Interviewer: The target is a BON domain-containing protein from Planctomycetota.

Target sequence: MNSDALTEPSVEQLEALVQRRLRGPVRNLRLLVGDQGLILQGQSSTYYAKQLAQHTAMEITGLAILANEIEVR

Starting nanobody, numbered sequentially like the target: DVQLVESGGGLVQAGGSLGLSCAASGTVSKYNIPGWYRQAPGKQREMVATSLTSNITQYADSAKGRFTISRDNAKNTVYLQMNSLKPEDTAVYYCNYRAIDEDSPPVNYWGQGTQVTVSS

Predicted starting complex, target first:
């Protein structure tokens, strides 16, 4: 593979990109890939951070969010 | 700075098949999520298929079971195999590359579109 080849991200790389963009309001962010969309998991202190993570994941991946399972504590 | 070229569109009878391809050239981002979208007259552009990875794909309900997205990362090319075509599939089909960079918002690149017409 040379410099001109497409590189596909791993799910772990996508998780890192979403986490980096969020700058830390969600801990232990996981993206689970289902047949019809993404499932988000993790922990946050506010409902705002939970919704921001969802928006960020959709913005980065372009994929539908099937469920947002981030726990608000 | 990315150019996308779609090919493979045309006229086909209902029940038929077409294969679309989209080749990317220019400076390609480190991570790309390619996909296919379509727009029929008077309707909004809609997602048909997205390839997060070669093994992880998503399809619109209208495409499931009939369409298959695939990618050839070495050739910077994404494909859409369309089987069991229906007149409702008539639309301009656009390829999209969602370019992801750690330092900036994602950027969507679009092709000019290729017409698919399915006659009854």
């Amino acid at each position: 593979m040379n410099s001109d080849a497409l590189t596909e991200p791993s799910v772990e790389q996508l998780e890192a990109l979403v986490q980096r963009r969020l700058r830390g309001p969600v801990r232990n962010l996981r993206l689970l890939v289902g047949d019809q969309g993404l499932i988000l998991q993790g922990q946050s202190s506010t409902y705002y951070a939970k919704q921001l993570a969802q928006h960020t994941a959709m913005e980065i991946t372009g994929l539908a969010i099937l469920a947002n399972e981030i726990e608000v504590r | 700075d990315v150019q996308l070229v779609e090919s493979g569109g045309g006229l086909v009878q209902a029940g038929g098949s077409l294969g679309l391809s989209c080749a990317a050239s220019g400076t390609v981002s480190k991570y790309n999520i390619p996909g296919w979208y379509r727009q029929a007259p008077g309707k909004q552009r809609e997602m048909v298929a997205t390839s997060l990875t070669s093994n992880i794909t998503q399809y619109a309900d209208s495409a499931k079971g009939r369409f298959t997205i695939s990618r050839d990362n070495a050739k910077n090319t994404v494909y859409l195999q369309m089987n069991s075509l229906k007149p409702e599939d008539t639309a301009v089909y656009y390829c999209n590359y969602r370019a992801i960079d750690e330092d900036s918002p994602p950027v969507n690149y679009w092709g000019q579109g290729t017409q698919v017409t399915v006659s009854s």

Designer: All structures and binding outcomes here are computed predictions, not measurements.

Interviewer: What happens when the nanobody's CDR3 changes from glutamate 102 to glutamine?

Designer: The design ranks about level with the start. The neutral amide keeps glutamate's contact with the target's Leu17 and adds Arg20, but with no evident benefit, so Glu102 stays.

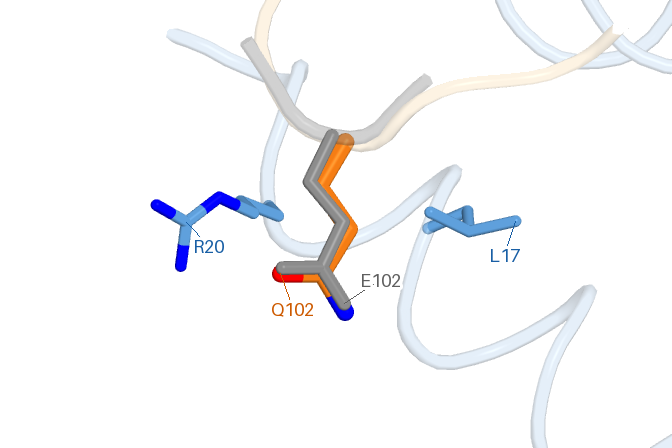
Glutamate 102 to glutamine near Leu17 and Arg20, with the old side chain gray, the new one orange and target residues blue. Dashes in these pictures mark polar contacts in a single prediction; the text goes by what most predictions agree on, which may be fewer bonds.

Interviewer: What about serine 104 to asparagine with proline 105 to isoleucine?

Designer: Predicted affinity is essentially unchanged. Both CDR3 positions only graze the target's Arg21, before and after. The binder's Ile100 picks up target Leu17, but the starting design remains our reference.

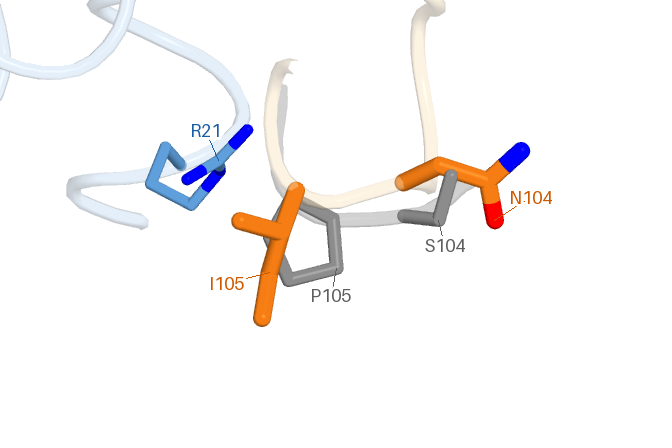
Serine 104 to asparagine and proline 105 to isoleucine, with target Arg21.

Interviewer: And next door, proline 106 to leucine?

Designer: It ranks about the same, so proline stays. Proline rests against target Glu59 and Ile60, whereas leucine keeps only Ile60. Other CDR3 residues gain contacts while the binder's Arg71 loses its salt bridge to target Glu8, among other losses, so the changes may cancel.

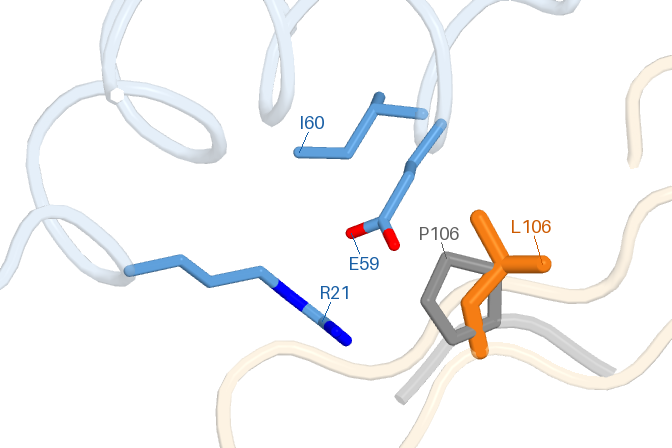
Proline 106 to leucine, with target Arg21, Glu59 and Ile60.

Interviewer: In CDR2, how do threonine 53 to tyrosine and isoleucine 56 to valine fare together?

Designer: The ranking holds steady, and neither is kept. Threonine scarcely reaches the target, while tyrosine lies against its Glu8, Pro9 and Val11 and hydrogen bonds to the backbone there. Position 56 still meets target Val33. However, the binder's Asn32 loses its hold on target Leu6 and Thr7, perhaps offsetting the gain.

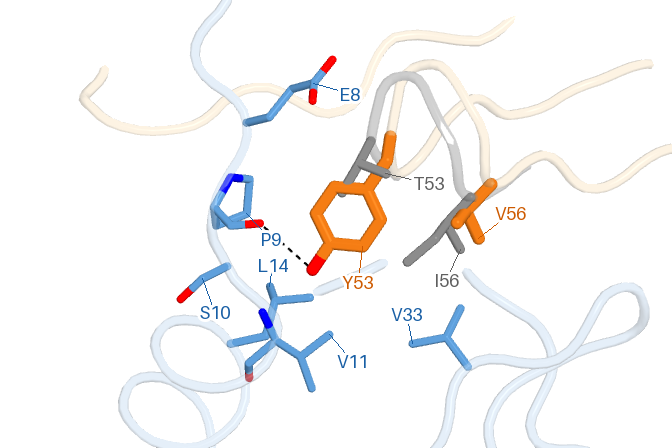
Threonine 53 to tyrosine and isoleucine 56 to valine, with target Glu8, Pro9, Val11 and Val33.

Interviewer: What does lysine 30 to tyrosine do in CDR1?

Designer: It makes no real difference to predicted binding, and lysine stays. Either side chain merely brushes the target's Thr7, which suggests a peripheral position.

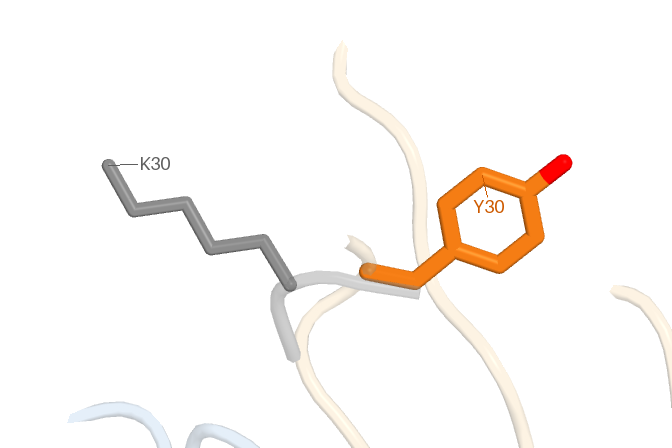
Lysine 30 to tyrosine, with no target residue close enough to be drawn.

Interviewer: And isoleucine 56 to valine on its own?

Designer: That ranks alongside the start, which we keep. Both branched, nonpolar side chains touch the target's Val33, so isoleucine's extra carbon appears dispensable.

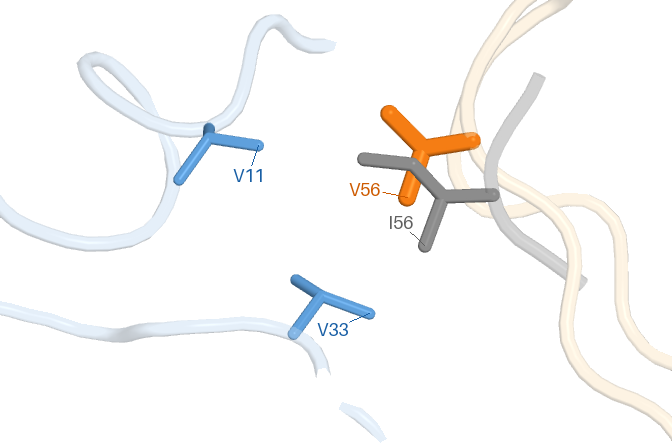
Isoleucine 56 to valine, with target Val11 and Val33.

Interviewer: Back in CDR3, what about isoleucine 100 to leucine with glutamate 102 to aspartate?

Designer: Predicted affinity increases, making this the best design so far. Isoleucine contacted the target's Ile60, and leucine spans both Ile60 and Leu17. The shorter aspartate draws back from Leu17, only skimming it and Arg20. Leucine may fit better between those nonpolar helix residues, but Ile100 reached Leu17 in earlier trials without benefit, and neither replacement can be credited alone.

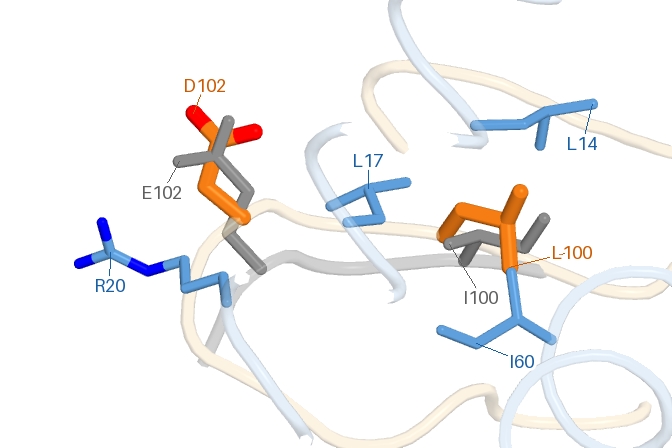
Isoleucine 100 to leucine and glutamate 102 to aspartate, with target Leu17, Arg20 and Ile60.

Interviewer: With those carried forward, what does glutamine 58 to valine do in CDR2?

Designer: It ranks higher and is kept. Glutamine hydrogen bonded to the backbone of target Gly34 and touched Leu63. Valine gives up that bond but sits against both Gln36 and Leu63, while the binder's Thr53 gains target Pro9 and Ser10. A compact nonpolar group seems to suit this spot, even though hydrogen bonds are also lost elsewhere.

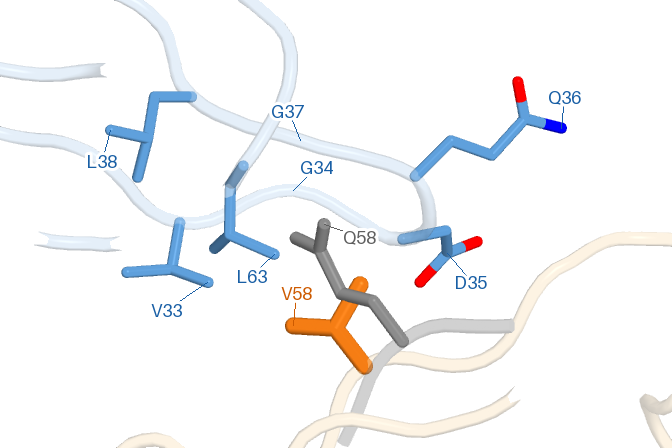
Glutamine 58 to valine, with target Gly34, Gln36 and Leu63.

Interviewer: Also in CDR2, threonine 50 to aspartate?

Designer: This is predicted to impair binding, so threonine stays. Both residues contact the target's Leu63. The likely cost is placing a charge, which prefers water, against a hydrocarbon side chain.

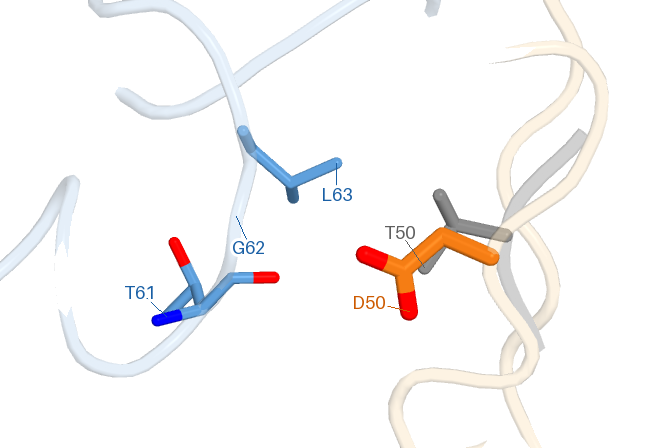
Threonine 50 to aspartate, with target Thr61, Gly62 and Leu63.

Interviewer: How about leucine 100 to valine with proline 106 to asparagine?

Designer: The pair ranks lower than the best design so far and is dropped. The shorter valine keeps target Leu17 but loses Ile60. Asparagine trades proline's contacts with target Glu59 and Ile60 for a hydrogen bond to Arg21, and the binder's Asp102 loses a backbone hydrogen bond with target Arg20. Uncovering Ile60 is a plausible cause, though the two replacements cannot be separated.

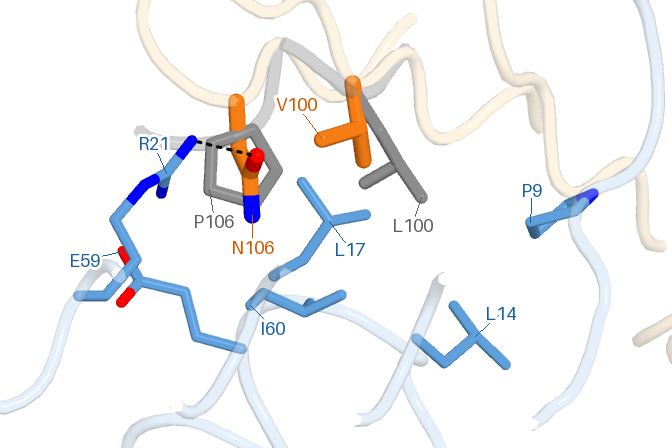
Leucine 100 to valine and proline 106 to asparagine, with target Leu17, Arg21, Glu59 and Ile60.

Interviewer: What follows from arginine 98 to glutamine, in the same loop?

Designer: Predicted affinity decreases sharply, so arginine stays. It hydrogen bonds to the backbone of target Glu59 and lies along Ile60, Thr61 and Gly62. Glutamine offers just a hydrogen bond to the Ile60 backbone. A target helix ends here, and its exposed carbonyls probably favor arginine's reach and positive charge.

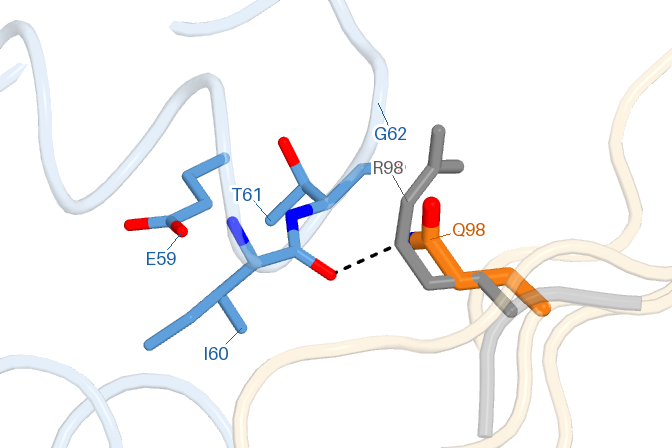
Arginine 98 to glutamine, with target Glu59, Ile60, Thr61 and Gly62.

Interviewer: And its neighbor, tyrosine 97 to phenylalanine?

Designer: The rank hardly moves, despite some added contacts elsewhere, and tyrosine is retained. Either ring rests on the target's Leu6, suggesting that the hydroxyl contributes little.

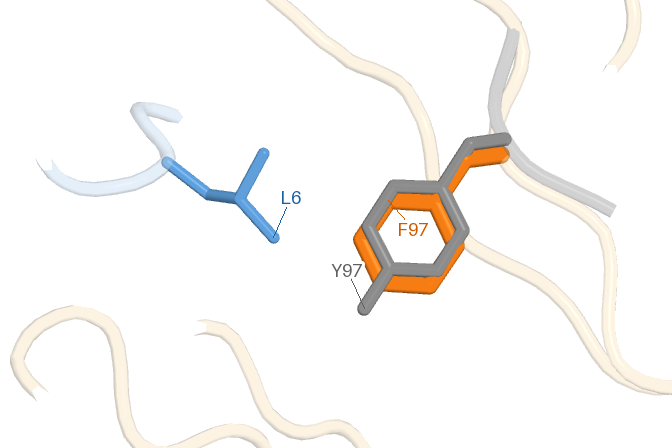
Tyrosine 97 to phenylalanine, with target Leu6.

Interviewer: What does isoleucine 56 to tyrosine do?

Designer: Predicted binding stays about level, so isoleucine remains. The larger ring covers the target's Val11 as well as Val33. Taken with the valine trial, this suggests a position tolerant of different sizes.

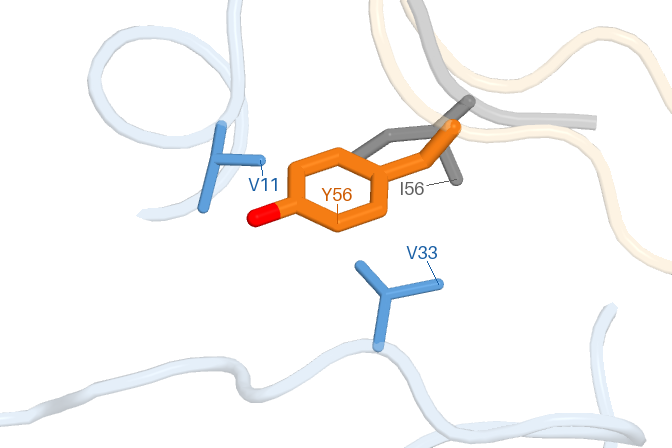
Isoleucine 56 to tyrosine, with target Val11 and Val33.

Interviewer: In CDR1, what about proline 34 to methionine?

Designer: That is predicted to improve binding, and it joins the best design so far. Proline had no consistent target contact, and methionine only grazes target Leu6, so direct contact explains little. However, the binder's Asn32 and Asn73 gain hydrogen bonds to the target backbone at Thr7 and Leu6, respectively. Removing the rigid proline may let the binder settle against that stretch.

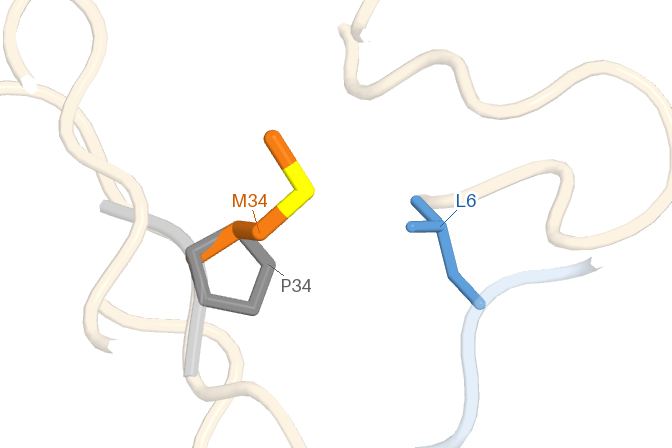
Proline 34 to methionine, with target Leu6.

Interviewer: What happens with leucine 52 to arginine in CDR2?

Designer: The design ranks far lower, and leucine stays. It nestles among the target's Leu14, Val33, Thr61 and Leu63. Arginine keeps Leu63 and hydrogen bonds to the Thr61 backbone, but loses the rest, and the binder's Thr50 and Val58 lose contacts too. This largely nonpolar patch probably cannot accommodate a long, charged side chain.

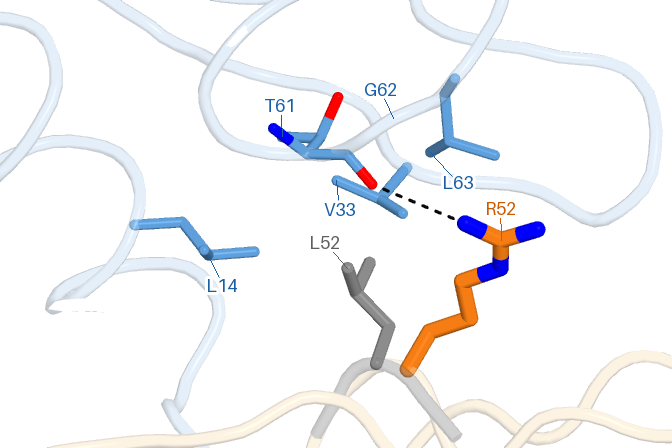
Leucine 52 to arginine, with target Leu14, Val33, Thr61 and Leu63.

Interviewer: And valine 28 to asparagine in CDR1?

Designer: Predicted affinity is much the same, so valine is kept. It touches the target's Asp4 and Leu6, whereas asparagine makes no lasting contact. Nearby gains, including a hydrogen bond from binder Thr27 to the target's Asp4 backbone, may compensate for this and other losses.

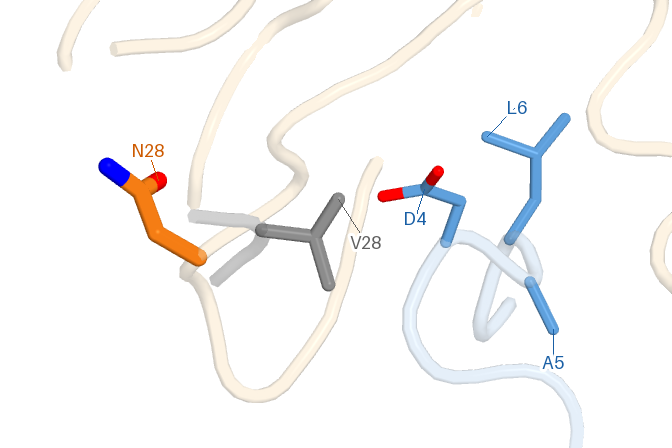
Valine 28 to asparagine, with target Asp4, Ala5 and Leu6.

Interviewer: Which design comes out best overall?

Designer: The one combining proline 34 to methionine, glutamine 58 to valine, isoleucine 100 to leucine and glutamate 102 to aspartate. It ranks far higher than the start, and its interface is predicted with confidence.

Final sequence: DVQLVESGGGLVQAGGSLGLSCAASGTVSKYNIMGWYRQAPGKQREMVATSLTSNITVYADSAKGRFTISRDNAKNTVYLQMNSLKPEDTAVYYCNYRALDDDSPPVNYWGQGTQVTVSS

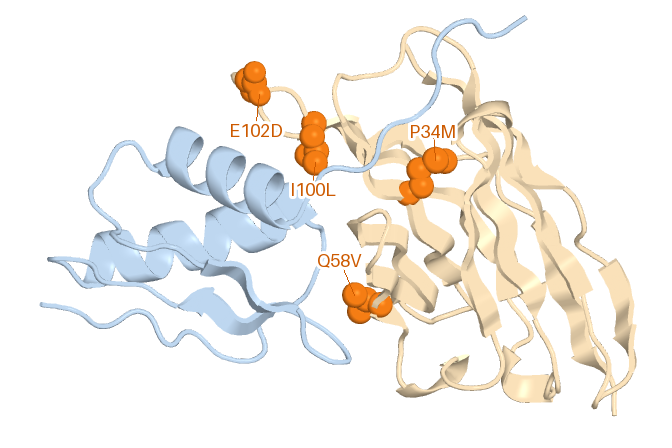
The final complex, with the target pale blue, the binder pale orange and side chains that differ from the start as orange spheres.

Interviewer: So what does this target want from a binder?

Designer: The predictions favor uncharged side chains against the target's Leu14, Val33 and Leu63 patch, supplied by the binder's Leu52, Thr50 and Val58. In CDR3, they favor Arg98 reaching the target's Glu59 backbone, and Leu100 spanning target Leu17 and Ile60, accompanied by Asp102 and Pro106.

They also favor methionine over proline at binder position 34, perhaps because it helps Asn32 and Asn73 hold the target backbone at Leu6 and Thr7. Salt bridges complete the modelled interface, from binder Arg71, Lys64 and Asp103 to target Glu8, Asp35 and Arg20, respectively, though no trial replaces those binder residues.

The predictions argue against introducing charge at binder positions 50 or 52, swapping Arg98 for glutamine, or leaving target Ile60 uncovered. Binder positions 28, 30, 56, 104 and 105 tolerate the replacements tried, but extra contacts alone are no assurance of stronger predicted binding.